# Side-chain replacements in a nanobody against a Complex 1 LYR protein

The target is the Complex 1 LYR protein domain-containing protein from Agaricomycetes.

Target sequence, possibly a single domain of the protein: MVNPPSRQHILHLYGSTLRAAKSFSSYNFRNYFVQRTRENFRNMQAEQDPGKLSHAYNEAVKELAVLRRSAMVNQLYGGWRLAVEEQSEVRERGEN

Starting nanobody, numbered sequentially rather than by an antibody scheme: EVQLVESGGGLVQAGGSLRLSCVASGINSSLDFMAWYRQPPGNERDWVATIDDDGTSYADSVKGRFTVSRDNAKNTLYLQMNSLEPEDTATYYCWDPERDIWGQGTLVTVSS

Predicted complex (target, then binder):
Amino acid sequence: MVNPPSRQHILHLYGSTLRAAKSFSSYNFRNYFVQRTRENFRNMQAEQDPGKLSHAYNEAVKELAVLRRSAMVNQLYGGWRLAVEEQSEVRERGEN
Amino acid sequence: EVQLVESGGGLVQAGGSLRLSCVASGINSSLDFMAWYRQPPGNERDWVATIDDDGTSYADSVKGRFTVSRDNAKNTLYLQMNSLEPEDTATYYCWDPERDIWGQGTLVTVSS
Repeated sequence: MVNPPSRQHILHLYGSTLRAAKSFSSYNFRNYFVQRTRENFRNMQAEQDPGKLSHAYNEAVKELAVLRRSAMVNQLYGGWRLAVEEQSEVRERGEN
Repeated sequence: EVQLVESGGGLVQAGGSLRLSCVASGINSSLDFMAWYRQPPGNERDWVATIDDDGTSYADSVKGRFTVSRDNAKNTLYLQMNSLEPEDTATYYCWDPERDIWGQGTLVTVSS
């Protein structure tokens, strides 16, 4: 049996994930990730098995890391596209 | 940039009531998801209540006696504490989990 995460850890993860979801510039992505976050945490709050809860928490931590990177890319490409449109299409293929 | 300041603590007799306030300030401050915690003397910080878009929830030890609410126009979170007991003695903190910001706390002492 694993030790389940504390309520404070779960609430902090939920808050952090909401912040990341709210940072998407696209309305559709923002709305989708906010609603997904709410559902995931409602399911986590309802989970009675400490092992399943711990697994769900650890998976949600990994998903937050992915979400943060995706939100950053979304903001960068949005800003980049606006700048490219003003300056022309010359460097649209710059990969980093 | 976001700050939380609690107030309203003090000394009260058992059976009495207090209302705590937590004022959020700063650019982009929000009360969408907030919590109250308390730290009894010599003990760890305990969860008291949570408020979010889905509603409120309370620790079993305070349910029916404490009510959390908010006034978004004043950017203020409230904790109404009724039927206070000596075991409610603690420093009370508001917490913004989204930004991971805590207030400095307000001391509530309930005498028997």

All structures and all judgments of binding here come from computation, not from measurement.

## 1. P97→V

The replacement P97→V, in the nanobody's CDR3, scores about level with the starting design. Proline only grazes target residues L11, H12, G15 and S16, whereas valine rests against L11. This small hydrophobic contact brings no evident advantage, and the starting sequence remains the working design.

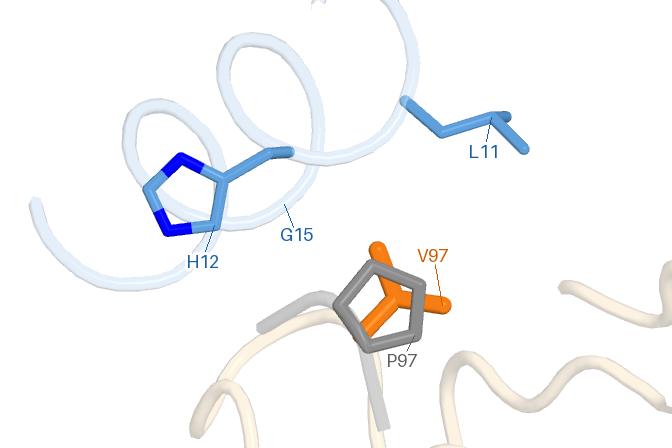
P97→V beside target L11, H12 and G15, with the old side chain gray, the new one orange and target residues blue. Here and below, any dashes link polar atoms that lie close in one sampled model; the text goes by what most predictions agree on, which may be fewer bonds.

## 2. D100→S

D100→S, also in CDR3, leaves predicted stability essentially unchanged and is not kept. Aspartate lies against target H12, which serine scarcely reaches. Elsewhere, binder D53 takes over from E98 in pairing with target K22, and binder D54 gains a salt bridge to target R38. These gains and losses may offset one another.

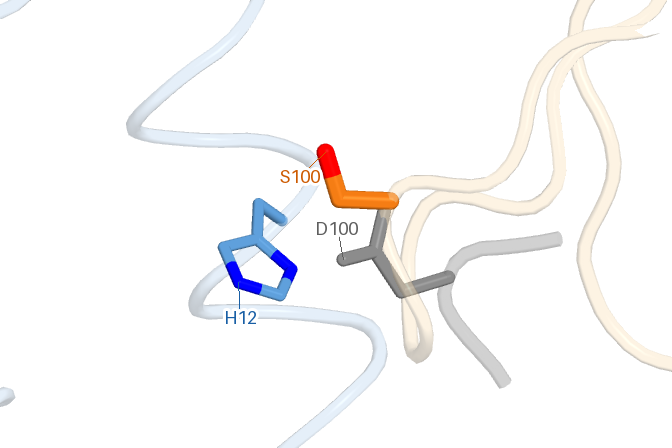
D100→S with target H12.

## 3. F33→W

In CDR1, F33→W is predicted to destabilize the complex greatly. Phenylalanine covers L11, Y14 and G15 on a target helix, where glycine's lack of a side chain lets a ring approach closely. The mutant cannot be placed reliably on the target, perhaps because the indole is too bulky for this site. F33 stays.

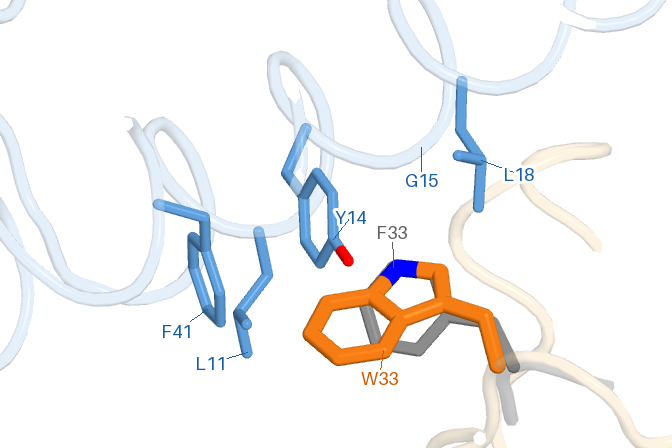
F33→W with target L11, Y14, G15, L18 and F41.

## 4. D53→N/E98→D/R99→Y

The mutant D53→N/E98→D/R99→Y scores below the working design and is set aside. In CDR2, neutral N53 gives up the salt bridge to target R38. In CDR3, the shorter D98 pairs with target R19 instead of K22 and adds a backbone hydrogen bond to it, while Y99 leans on the same arginine. The new contacts apparently fail to repay the lost ones, though no single replacement can be blamed.

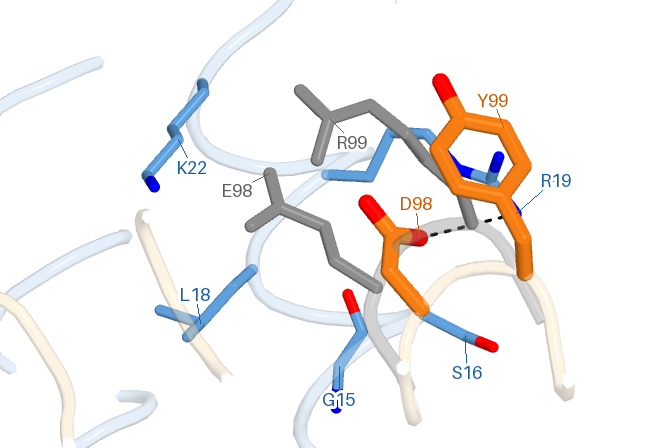
E98→D/R99→Y with target G15, S16, L18, R19 and K22.

## 5. W95→H

W95→H, in CDR3, is predicted to destabilize the complex. The tryptophan spans target Q8, L11 and H12, about a turn of helix. With histidine, no dependable binding geometry emerges; its smaller, more polar ring probably cannot cover the same surface. W95 is retained.

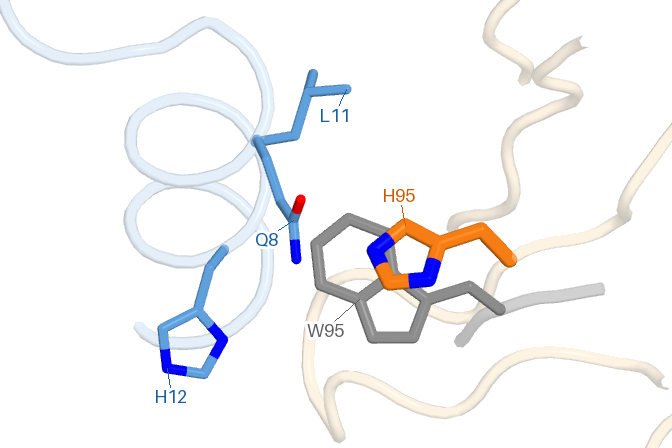
W95→H with target Q8, L11 and H12.

## 6. E98→Y

With E98→Y in CDR3, the nanobody scores below the working design. Tyrosine preserves contact with target G15 and R19, and binder P97 settles against target L11, but the salt bridge to target K22 disappears. Packing seems a poor substitute for that charge pair, and glutamate stays.

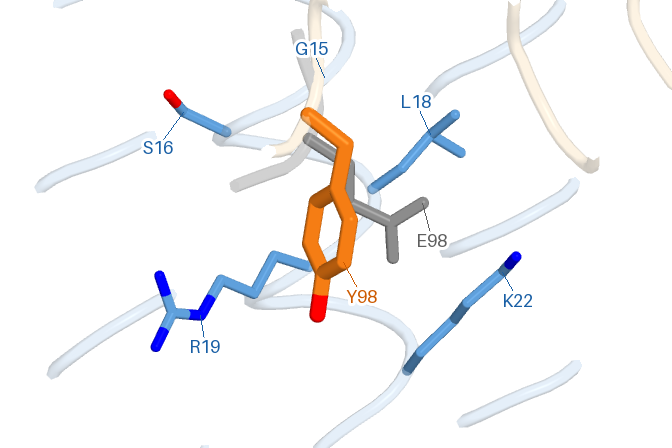
E98→Y with target G15, S16, L18, R19 and K22.

## 7. F33→A

The truncation F33→A is predicted to destabilize the complex and is not adopted. Alanine still meets target Y14 but no longer reaches L11 or G15. Binder D32 gains a salt bridge to target R38, which appears insufficient to make up for the hydrophobic surface removed from CDR1.

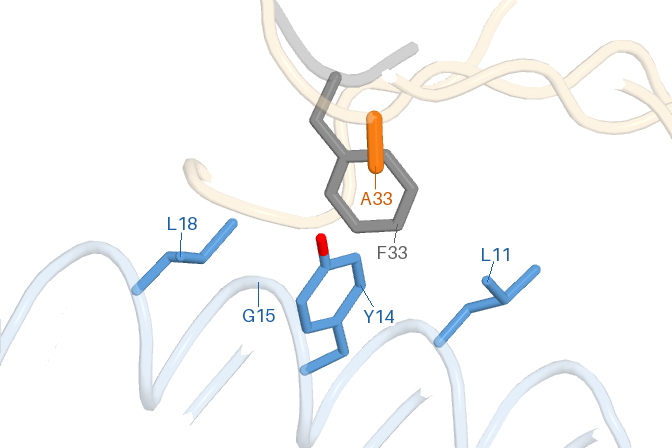
F33→A with target L11, Y14, G15 and L18.

## 8. D53→S

D53→S, in CDR2, scores above the working design and is carried forward. Aspartate lies against target R38 and forms a salt bridge with it, whereas serine offers a hydrogen bond. The contacts alone do not explain the gain. Possibly a carboxylate held so near the backbone costs more to desolvate or position than its ion pair returns.

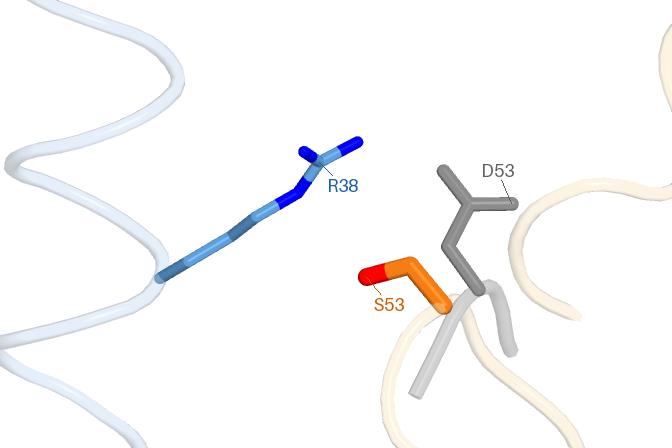
D53→S with target R38.

## 9. W95→L

The CDR3 mutant W95→L scores far below the working design and is discarded. Where tryptophan covers target Q8, L11 and H12, leucine leaves the nanobody without a well-defined placement. Taken with the histidine result, this suggests that neither a small ring nor hydrophobicity alone can stand in for the broad indole face.

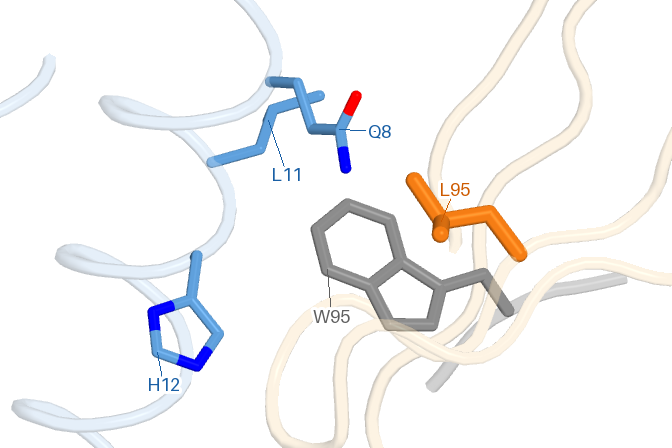
W95→L with target Q8, L11 and H12.

## 10. N28→G/F33→Y/S53→E

Together, N28→G/F33→Y/S53→E are predicted to stabilize the complex, and all three enter the working design. In CDR1, position 28 makes no lasting target contact before or after. Y33 keeps the ring's contacts with target L11, Y14, G15 and L18 and adds a hydrogen bond to the L11 backbone. In CDR2, E53 exchanges serine's hydrogen bond for a salt bridge to target R38, which binder D54 now also engages. These polar additions plausibly help, but this mutant cannot separate their contributions.

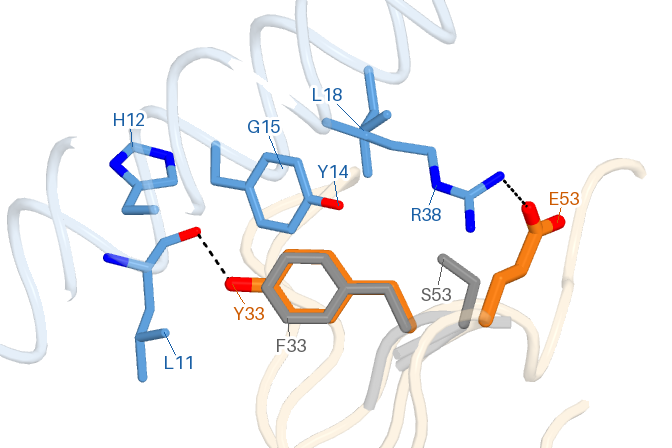
F33→Y/S53→E with target L11, H12, Y14, G15, L18 and R38.

## 11. D52→E

A large destabilization is predicted for D52→E in CDR2. Aspartate only brushes target Y14, while the longer glutamate hydrogen bonds to it, and binder P97 gains a backbone hydrogen bond to target H12. However, the salt bridges from binder D32 to target K22 and from binder D54 to target R38 are lost. The added length may shift the loops out of register, and D52 is kept.

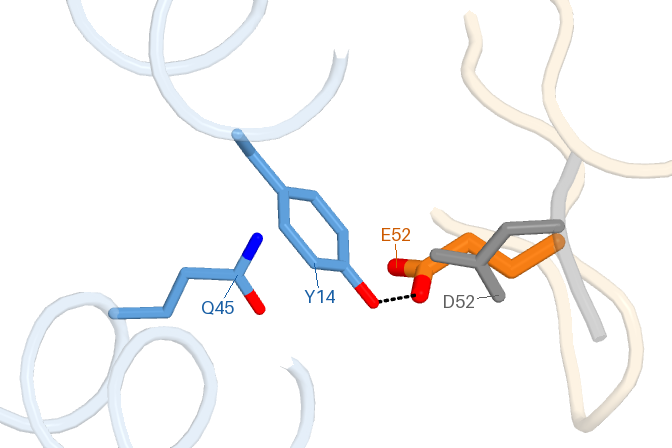
D52→E with target Y14 and Q45.

## 12. E53→D

E53→D, which restores the starting residue, scores far below the working design. Either acid pairs with target R38, but with aspartate, binder D32 loses target K22 and binder Y33 leaves target L18, although binder E98 gains contact with target R19. The shorter acid may reach R38 only at the expense of the surrounding fit, consistent with the earlier advantage of serine. E53 stays.

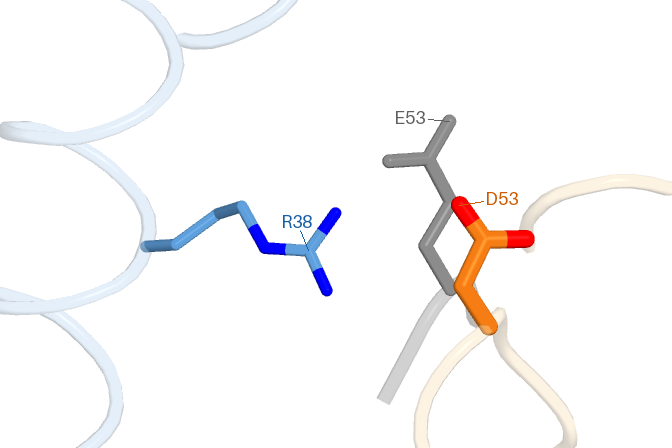
E53→D with target R38.

## 13. E98→I

The CDR3 replacement E98→I is predicted to destabilize the complex severely and is dropped. Glutamate here touches target G15 and L18 and pairs with K22; isoleucine meets G15 and R19 but has no charge to offer. Binder D32 also loses its bridge to K22, and binder Y33 its contact with L18. Depriving the target lysine of these partners is a likely cost.

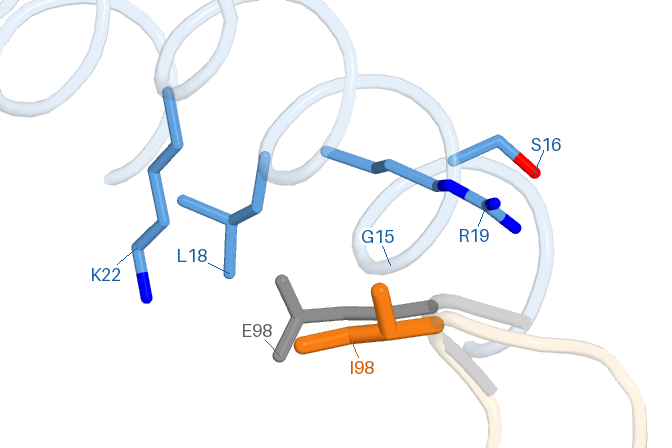
E98→I with target G15, S16, L18, R19 and K22.

## 14. P97→L

P97→L scores above the working design and takes its place. Proline only skims the target helix, whereas leucine reaches from CDR3 onto target L11, as does the binder's framework residue Y37. Binder D52 gains a hydrogen bond to target Y14, and binder D54 closes against target R42. In exchange, binder Y33 gives up target G15 and L11, including the backbone hydrogen bond. Since valine also touched L11 without benefit in an earlier background, the gain may come from how leucine's shape reseats the interface.

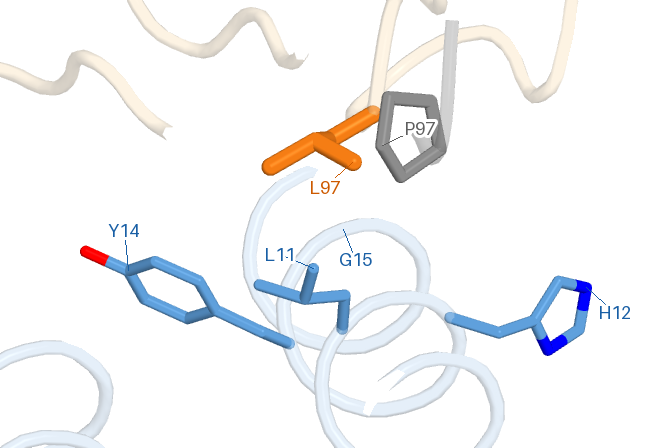
P97→L with target L11, H12, Y14 and G15.

## 15. Y33→F

The CDR1 reversion Y33→F is predicted to destabilize the complex. Phenylalanine touches target L11 and G15 as well as the Y14 and L18 that tyrosine covers. Yet the recently gained contacts of binder Y37, D52 and D54, with target L11, Y14 and R42 respectively, are lost. The hydroxyl seems to favor a better overall seating even without its earlier hydrogen bond, so Y33 remains.

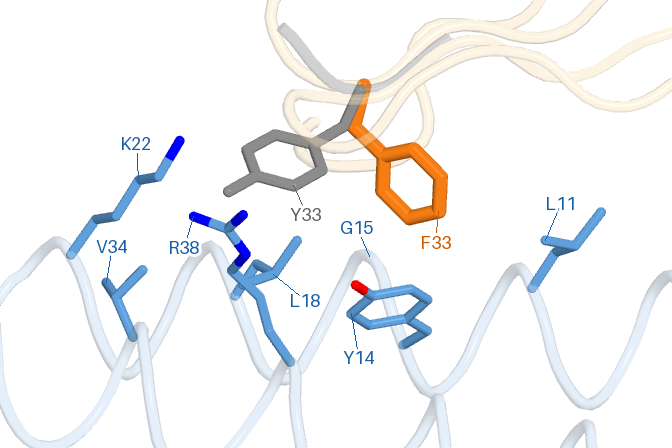
Y33→F with target L11, Y14, G15, L18, K22, V34 and R38.

## 16. L97→I

With L97→I in CDR3, the mutant scores far below the working design. Both isomers contact target L11, and binder D100 gains packing against target H12, but binder Y37 loses L11 and binder D54 no longer lies against target R42. Isoleucine, like valine, branches next to the backbone, which may prevent the arrangement that leucine allows. L97 is retained.

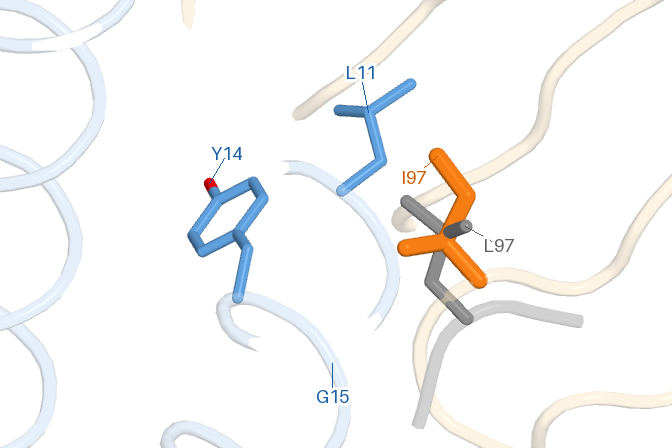
L97→I with target L11, Y14 and G15.

## 17. D52→W

D52→W is predicted to destabilize the complex strongly and is not kept. In the working design, this CDR2 aspartate sits against target Y14, hydrogen bonds to it and forms a salt bridge with target R42. No trustworthy structure of the mutant complex is obtained. As with glutamate, a larger side chain probably fits poorly, and tryptophan also removes the charge.

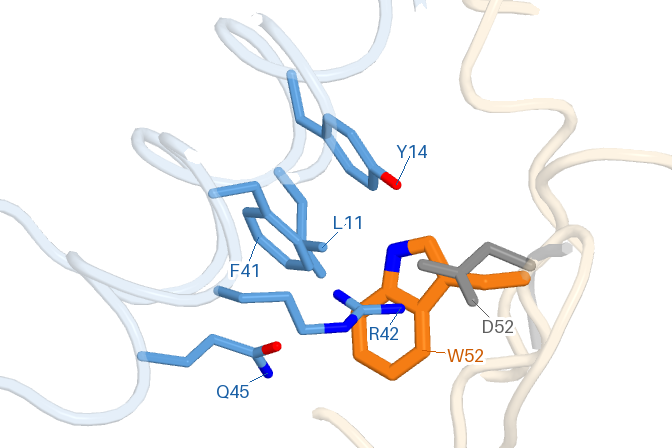
D52→W, laid onto the earlier design's pose, with target L11, Y14, F41, R42 and Q45.

## 18. E98→R

The charge reversal E98→R scores far below the working design, so glutamate stays. E98 extends from CDR3 along target L18 and K22 and pairs with the lysine. The mutant's position on the target is uncertain, but repulsion between arginine and the basic target residues K22 and R19 is a reasonable explanation.

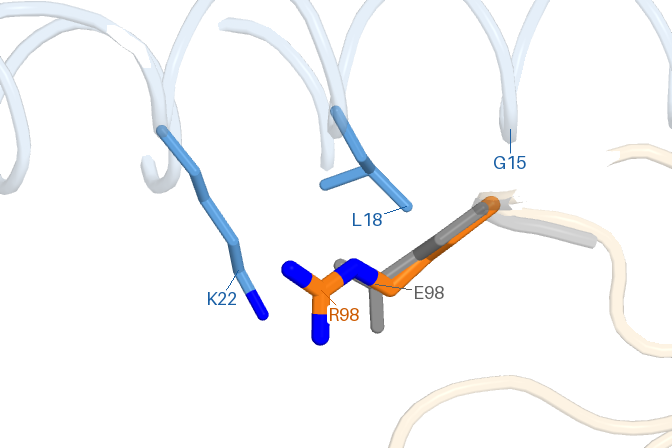
E98→R, laid onto the earlier design's pose, with target G15, L18 and K22.

## The resulting design and what the target favors

The best design is mutant 14, which carries N28→G/F33→Y/D53→E/P97→L relative to the starting nanobody. It scores far above the start, and its interface is predicted with confidence.

Final sequence: EVQLVESGGGLVQAGGSLRLSCVASGIGSSLDYMAWYRQPPGNERDWVATIDEDGTSYADSVKGRFTVSRDNAKNTLYLQMNSLEPEDTATYYCWDLERDIWGQGTLVTVSS

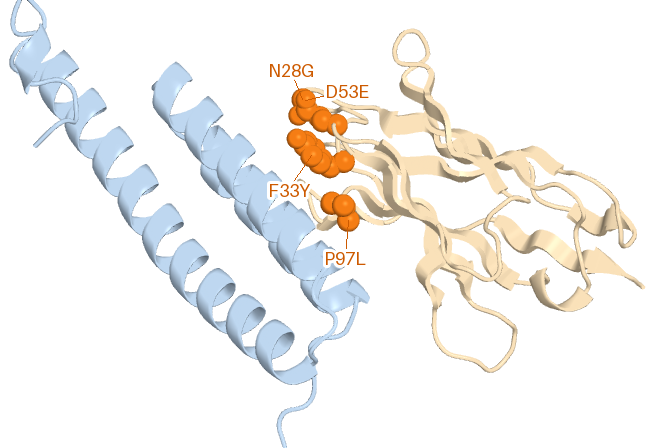
The whole final complex, with the target pale blue, the binder pale orange and side chains that differ from the start as orange spheres.

The predictions favor a binder that covers the target's helical face with closely fitted hydrophobic side chains. Binder W95 spans target Q8, L11 and H12, binder L97 meets L11, and binder Y33 lies on target Y14 and L18. Framework residues Y37 and W47 extend this cover over target R7, Q8 and L11.

Around that core, the predictions favor acids of suitable length. The binder's E98 pairs with target K22, its D54 with target R38 and R42, and its short D52 with R42 while hydrogen bonding to Y14. At binder position 53, glutamate and serine each score above aspartate, although E53 is not among the main final contacts. Binder D100 hydrogen bonds to target H12, but serine is tolerated there in the starting design.

The replacements to avoid, by these predictions, are smaller residues at 95, tryptophan or alanine at 33, isoleucine at 97, larger residues at 52, and loss of the negative charge at 98. Even an added methylene or a relocated branch can carry a large predicted cost, so a new contact is best judged together with those it displaces.